Designing a nanobody against a Chloroflexota lipoprotein

The target is a lipoprotein from Chloroflexota, possibly just one domain of it: MYKGIGSLLLLLALAACQSGGDSPAMAVENYLRTRITGDETRLVALACRAREAEARTEAASFAPMNATIKALSCRADGSDGQYTVVACQGEMVTNYAGETRTWDLGARRFRTLQEDGRWKVCGFAR

The starting nanobody, numbered sequentially along its chain: QVQLVESGGGLVQAGGSLRLSCAASGSTFDGFAIGWYRQAPGKQRDFLAVINSKGNPNYADSVKGRFTISRDNAKNTAYLQMNSLKVEDTAVYYCAALELWELDFFYWGQGTQVTVSS

Predicted complex (target, then binder):
């Protein structure tokens, strides 16, 4: 008499975390570097669906700023409901209509969430 | 929250001029940079001009010498004077306000159509 249909399917541990934007911190770093290029299509791809219109606006608005980023480093910094919050360090330098200014990239925190297995930027946290 | 309304668009013959206005309500312009952008059908939204809170302008190369941006903070209004208009200037024109202190809000108008006929 056969017993032990040990039909334990070999559960392949799907270690396939999606690698594109595979952390909240990297998603924000990619977003900030892309935003200063003024590339609307690329920036929308890094935003959550709920924030696509804002991402288009940000890309268009940064186009004239001649911005550069220095010493950018982001890390996950808690939760806000369904969002993972990201805090950053670094500076953005703008040369805007003849005026050079330095902006603290740590002055605001970011909200992120996963969509389609990828981390997306979904606005700002308080 | 600031709300922006563009006006002054319309139909104009090539070589003609238009003056667009961007009126703000709900808050003052004082701390904002004001930009003008345009979008033709099927194309990306293009930068045209920006004026900072101190009144210093910057222009895209494609419109330099033909377009002049200005602002009147007492009237909460920014302007785009467009001279020597060409058919390729046909687009929906948008103004935007950027709050430079926060870097997290941009306010857009709904747009005004400019059509340049040959």
């Amino acid at each position: 008499m056969y017993k032990g249909i040990g039909s334990l399917l070999l559960l392949l541990a799907l270690a396939a975390c999606q690698s594109g934007g595979d952390s909240p911190a990297m998603a924000v770093e990619n977003y900030l570097r892309t935003r200063i290029t003024g590339d609307e299509t690329r920036l929308v791809a890094l935003a959550c669906r709920a924030r696509e219109a804002e991402a288009r606006t940000e890309a268009a608005s940064f186009a004239p700023m001649n911005a550069t980023i220095k010493a950018l480093s982001c890390r996950a910094d808690g939760s806000d409901g369904q969002y993972t919050v990201v805090a950053c360090q670094g500076e953005m330098v703008t040369n805007y209509a003849g005026e050079t200014r330095t902006w603290d990239l740590g002055a605001r925190r970011f909200r992120t969430l996963q969509e389609d297995g990828r981390w997306k930027v979904c606005g700002f946290a308080r | 929250q600031v709300q922006l309304v563009e006006s002054g668009g319309g139909l104009v013959q090539a070589g003609g001029s238009l003056r667009l206005s961007c009126a703000a309500s709900g808050s003052t312009f004082d701390g904002f940079a004001i930009g003008w952008y345009r979008q033709a059908p099927g194309k990306q939204r293009d930068f045209l001009a920006v004026i900072n809170s101190k009144g210093n302008p910057n222009y895209a190369d494609s419109v330099k010498g033909r377009f002049t941006i200005s602002r009147d903070n007492a009237k909460n209004t920014a302007y785009l004077q467009m001279n020597s208009l060409k058919v390729e200037d046909t687009a929906v024109y948008y103004c935007a306000a950027l709050e430079l202190w926060e870097l997290d809000f941009f306010y857009w108008g709904q747009g005004t159509q400019v059509t340049v006929s040959s």

Every structure and binding effect described here is computed, and nothing has been measured.

What happens with N58H/L103I, in the nanobody's CDR2 and CDR3? The starting design, our first reference, has no reliable pose on the target, so neither old residue has known contacts. Prediction: computed binding goes down. The mutant cannot be placed reliably either, which leaves the drop unexplained, and both mutations are dropped.

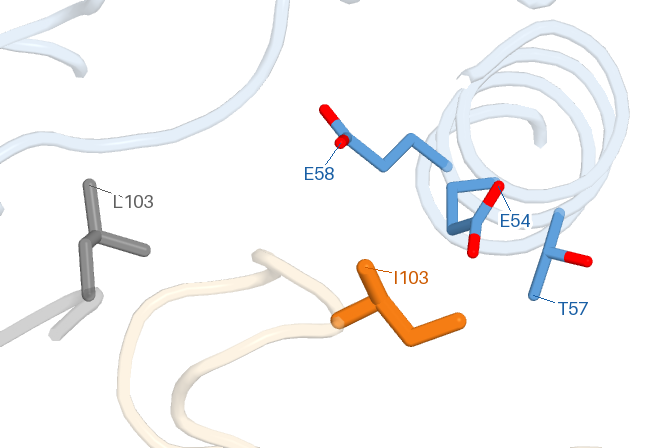
L103I near target E54, T57 and E58, with the old binder overlaid on the new pose and, as in all close-ups, the old side chain gray, the new one orange and target residues blue. Only one of the repeated predictions is pictured each time, with dashes for its possible hydrogen bonds; the text goes by what most predictions agree on, which may be fewer bonds.

Does N52T make a difference? It trades a CDR2 amide, whose partners are unknown, for a branched side chain with a hydroxyl. Prediction: computed binding stays about level. The pose is still uncertain, and the reference keeps N52.

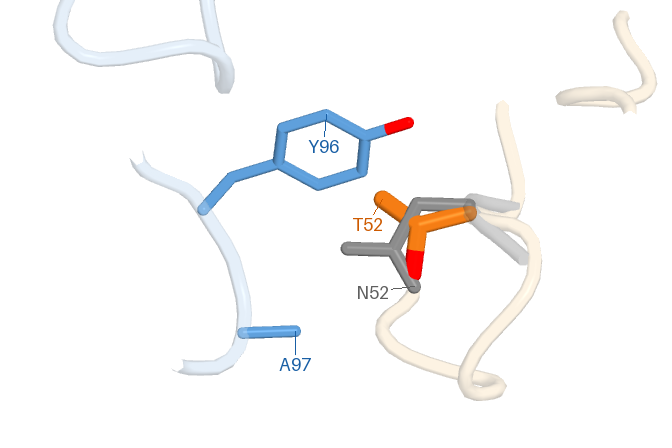
N52T near target Y96 and A97, with the old binder overlaid on the new pose.

How about W101Y, a smaller aromatic ring in CDR3? The tryptophan has no contacts we can trust. Prediction: the two designs are roughly equal by the score. No clear binding mode emerges, and W101 stays.

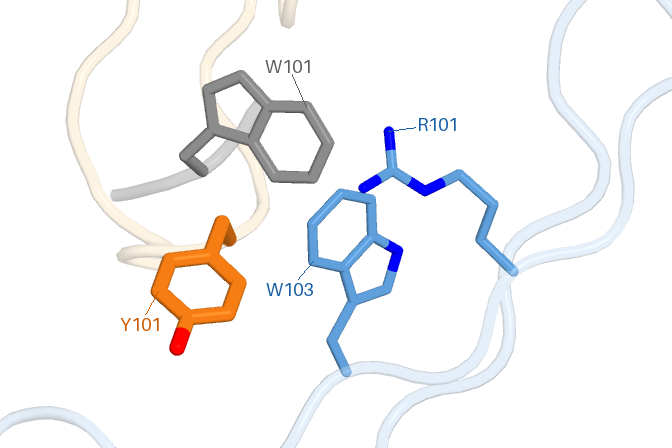
W101Y with target R101 and W103.

What does I34L do? It moves the branch point of a CDR1 side chain that again has no established partner. Prediction: affinity is expected to be essentially unchanged. This position usually faces a nanobody's core, where such a swap may matter little. Docking remains unresolved and the reference stands.

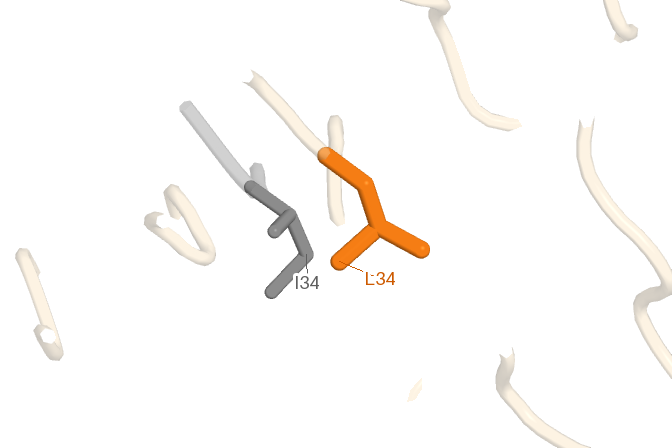
I34L, with no target residue close enough to draw.

What if CDR2 and CDR3 change together, through I51P/P57T/L100I/F106I? None of the four old residues can be located against the target. Prediction: this design is inferior by the score. Proline at 51 could disturb a strand, but with four mutations and no dependable pose, that is a guess. None is kept.

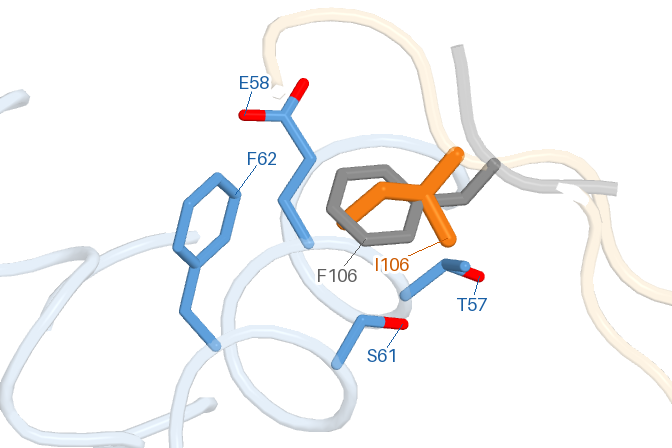
F106I with target T57, E58, S61 and F62.

What comes of N58Q, which lengthens a CDR2 amide by one carbon? The asparagine's contacts are unknown. Prediction: computed binding goes up sharply. The nanobody now has a credible pose, in which Q58 lies against target A97 and hydrogen bonds to its backbone. The extra reach probably lets the amide anchor this target loop. This design becomes the reference.

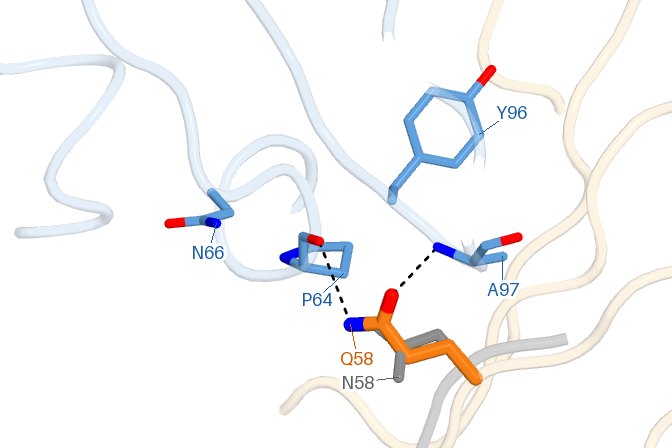
N58Q with target P64, N66, Y96 and A97.

How does V50A/K54R/E99S/L103I compare? In CDR2, V50 rests on target Y96 and K54 has no regular partner. In CDR3, E99 also lacks one, while L103 lies against target F124. Prediction: the set is expected to enhance affinity greatly, and it becomes the reference.

The nanobody's I103 now nestles among target F62, M65, M92 and W103. A50 still meets target Y96, while R54 and S99 only graze target G98 and W103, respectively. Elsewhere, nanobody Y37 gains a hydrogen bond to target Y96 and N52 meets target E99, though L100 leaves target W103 and D104 loses its salt bridge to target R108. Burying isoleucine in that hydrophobic cluster is a plausible cause, but no design isolates it, and L103I did not help when paired with N58H.

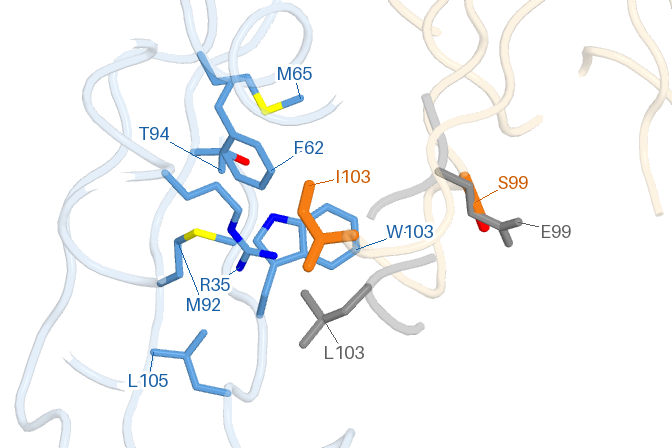
L103I and E99S with target R35, F62, M65, M92 and W103.

What is the effect of putting charges in CDR3 with I103R/F105D? I103 occupies the target's hydrophobic cluster, and F105 leans on target R108. Prediction: computed binding goes down steeply. R103 is out of the cluster, lying against target R108 with a backbone hydrogen bond to it, and D105 hardly reaches that arginine. Nanobody E102 loses its salt bridge to target R108. A new hydrogen bond from Q58 to the backbone of target P64 apparently cannot make up for the lost nonpolar packing. The reference is unchanged.

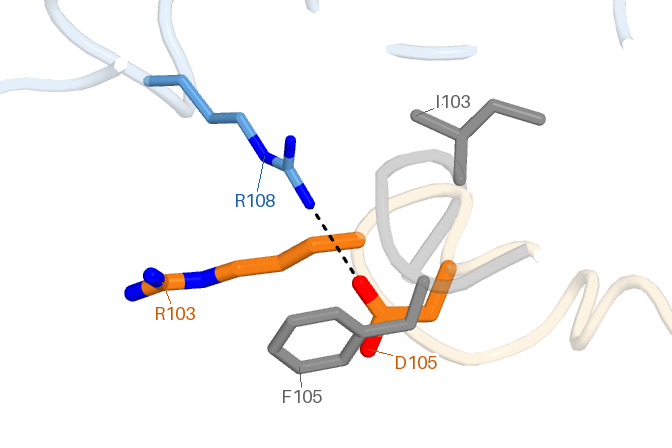
I103R and F105D beside target R108, with the old binder overlaid on the new pose.

What about R54L in CDR2, where the arginine only brushes target G98? Prediction: the mutation is expected to reduce affinity. Leucine finds no lasting partner. Farther off, nanobody L98 gains contact with target W103 while the salt bridge from E102 to target R108 disappears. An exposed site may suit a charged residue better, though the local contacts explain little. R54 stays.

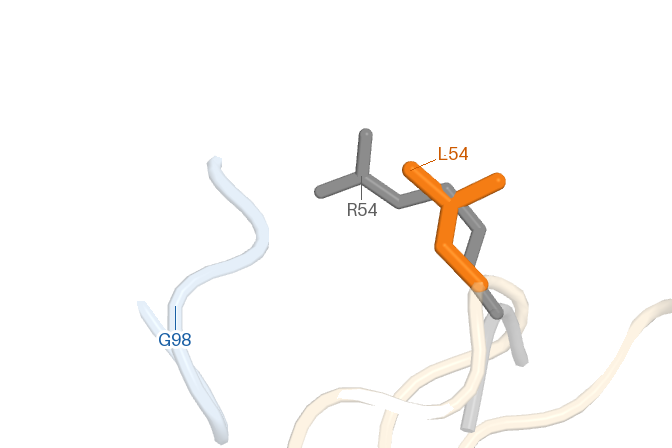
R54L beside target G98.

What follows from removing a CDR3 charge with D104N? The aspartate forms a salt bridge with target R35 and touches target F124, but also sits near the like charge of target E58. Prediction: the new design is superior by the score. N104 hydrogen bonds to R35 and still touches F124, although nanobody L98 loses contact with target M65. The neutral amide likely keeps a useful polar link while relieving repulsion from E58. D104N joins the reference.

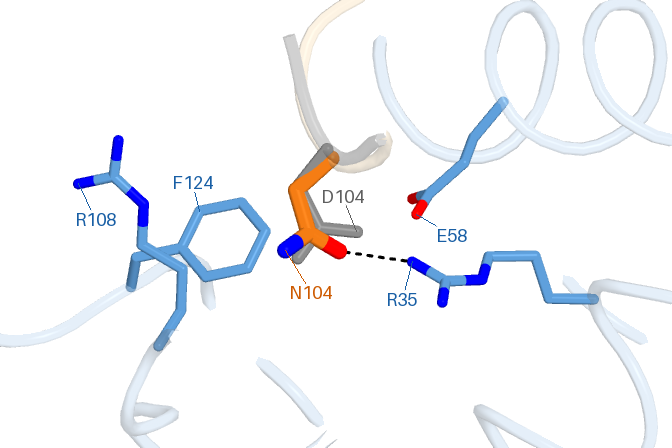
D104N with target R35, E58, R108 and F124.

How does G35D/I51S/L100F/F106L fare? Nanobody G35 in CDR1 and I51 in CDR2 skim target Y96 and A97, respectively. L100 lies against target R101, sharing a backbone hydrogen bond, and F106 covers target S61, M65 and Y96. Prediction: it is far inferior by the score, and is set aside.

The nanobody docks differently. D35 pairs with target R101, S51 has no regular contact, and L106 keeps only target Y96. F100 meets target L32, M92, W103 and L105 and makes a backbone hydrogen bond to target R35. These new contacts look attractive, but seem to come at the expense of a better overall fit.

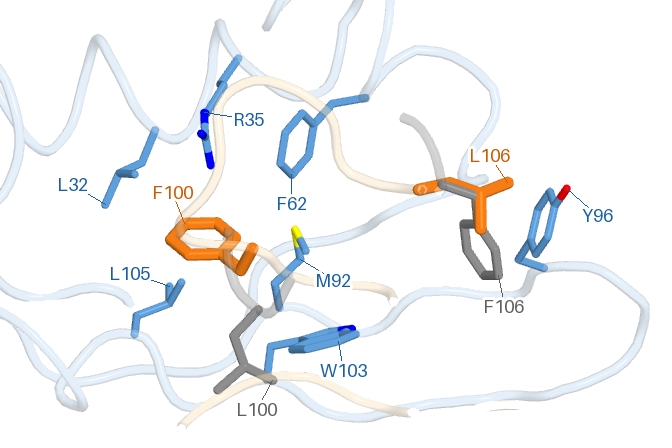
L100F and F106L with target L32, R35, M92, Y96, W103 and L105, the old binder overlaid on the new pose.

And A33V/G35Q/I103N/F106S? In CDR1, A33 sits against target Y96 and G35 just reaches it. I103 fills the hydrophobic cluster, and F106 spans target S61, M65 and Y96. Prediction: a large fall in computed binding, with no trustworthy pose left. Two nonpolar anchors turn polar while two small residues near target Y96 grow, and either could be responsible. The reference holds.

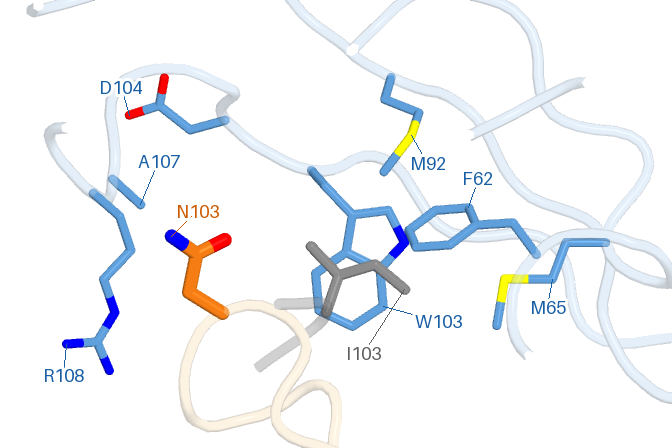
I103N among target F62, M65, M92 and W103, with the variant overlaid on the earlier design's pose.

What happens when neighboring CDR3 rings change in F105W/F106L? F105 contacts target R108 and F124, and F106 contacts target S61, M65 and Y96. Prediction: the pair is expected to reduce affinity substantially. W105 keeps F124 but trades R108 for target E58, and L106 no longer reaches Y96. Also gone are the links from nanobody Y37, E102 and I103 to target Y96, R108 and M65, respectively, suggesting that the loop sits less well. Neither mutation is kept.

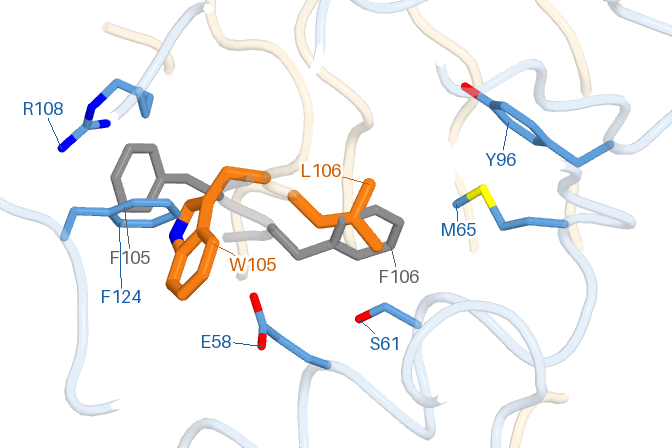
F105W and F106L with target E58, S61, M65, Y96, R108 and F124.

What does F106L do by itself, replacing the ring that lies across target S61, M65 and Y96? Prediction: computed binding goes down a long way. Leucine touches only S61. Nanobody E102 loses its salt bridge to target R108, and F105 comes away from target F124. Hydrophobicity alone seems insufficient here: the broad ring probably bridges the patch and steadies CDR3. This mutation could account for much of the drop in both earlier designs containing it. F106 stays.

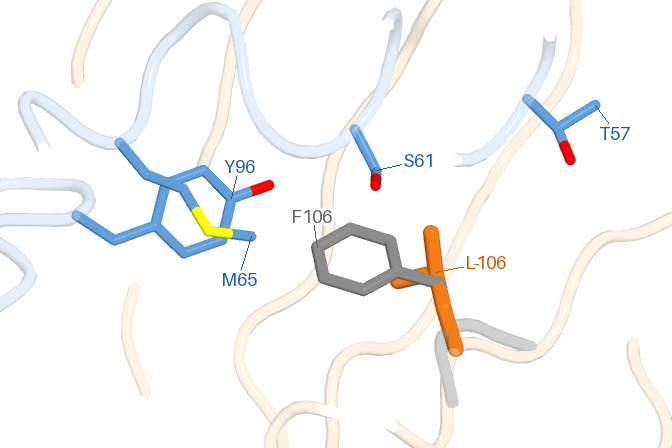
F106L with target T57, S61, M65 and Y96.

How does a longer amide behave in N104Q? The asparagine hydrogen bonds to target R35 and touches target F124. Prediction: glutamine is inferior by the score. It keeps F124 but loses the bond to R35. Nanobody L100 gives up its backbone hydrogen bond to target R101 and F105 leaves F124, while L98 regains target M65. Length appears to matter as well as charge, so N104 is retained.

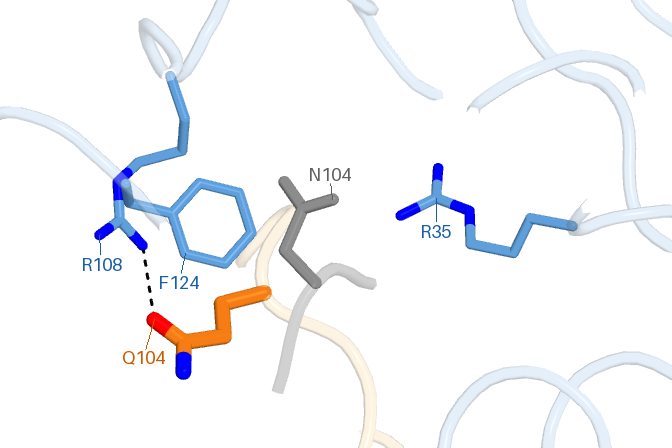
N104Q with target R35, R108 and F124.

What results from F105L/F106D? The first ring rests on target R108 and F124, the second on target S61, M65 and Y96. Prediction: computed binding goes down heavily. L105 has no persistent contact, D106 makes just a hydrogen bond to S61, and nanobody Y37 loses its bond to target Y96. One polar link is probably poor compensation for two aromatic surfaces. The reference keeps both rings.

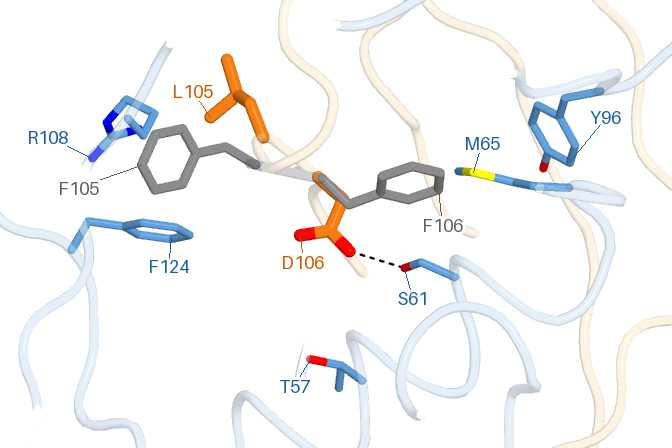
F105L and F106D with target S61, M65, Y96, R108 and F124.

What does G35R bring to CDR1, where the glycine makes only glancing contact with target Y96? Prediction: it is expected to reduce affinity severely, and the pose becomes unreliable. Glycine may matter for the room it leaves for Y96. That would fit the designs with aspartate or glutamine here, although both carried other mutations. G35 stays.

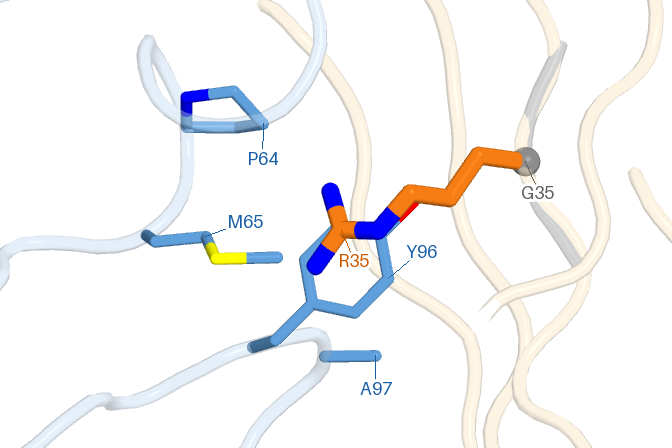
G35R near target P64, M65, Y96 and A97, with the variant overlaid on the earlier design's pose.

How does N56S/P57T play out in CDR2? N56 grazes target A97, and P57 has no consistent partner. Prediction: computed binding goes up. S56 and T57 each lightly touch target A97 and G98, and nanobody A50 now also lies against A97. Perhaps a smaller side chain and a freer backbone let CDR2 settle onto the target loop, though the two effects cannot be separated. Both mutations enter the reference.

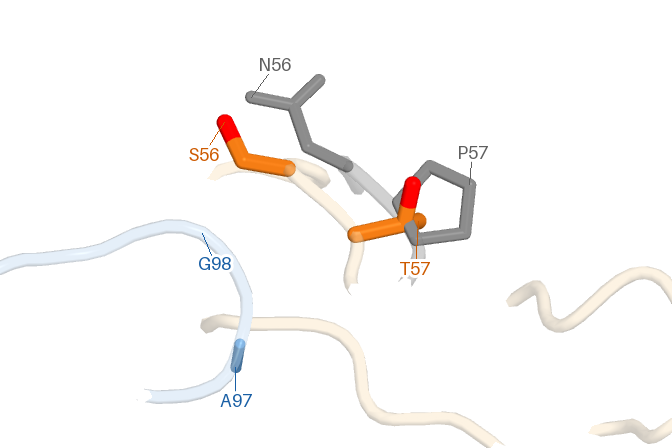
N56S and P57T beside target A97 and G98.

That reference is the best design overall, far superior to the start by the score and with a confidently predicted interface. It carries V50A/K54R/N56S/P57T/N58Q/E99S/L103I/D104N: QVQLVESGGGLVQAGGSLRLSCAASGSTFDGFAIGWYRQAPGKQRDFLAAINSRGSTQYADSVKGRFTISRDNAKNTAYLQMNSLKVEDTAVYYCAALSLWEINFFYWGQGTQVTVSS

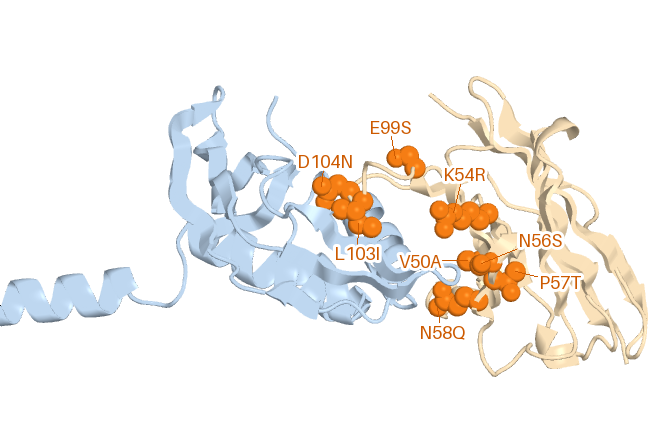
The final complex, with the target pale blue, the binder pale orange and side chains that differ from the start shown as orange spheres.

So what does this target want from a binder? Around target Y96 and A97, the predictions favor a glutamine at nanobody position 58, which in the final model reaches the backbone of both target P64 and A97. They also favor leaving room for Y96, with glycine at 35. That tyrosine is surrounded by nanobody A33, A50, L98 and F106 and hydrogen bonds to Y37. The framework adds contacts, with Q44, R45 and F47 meeting target E40, A60 and P64, and W108 meeting target T57 and S61.

In CDR3, the predictions favor phenylalanine at 106 across target S61, M65 and Y96, and a short, neutral amide at 104 between target R35 and E58. With less certainty, since they changed only alongside other residues, they favor isoleucine at 103 in the cluster of target F62, M65, M92 and W103, and phenylalanine at 105 against target R108 and F124. The salt bridge from nanobody E102 to target R108 vanishes in several lower-ranked designs, so it looks worth preserving. The predictions argue against bulk at 35, leucine at 54, a negative charge or longer amide at 104, polar replacements for the nonpolar CDR3 anchors, and giving up the ring at 106.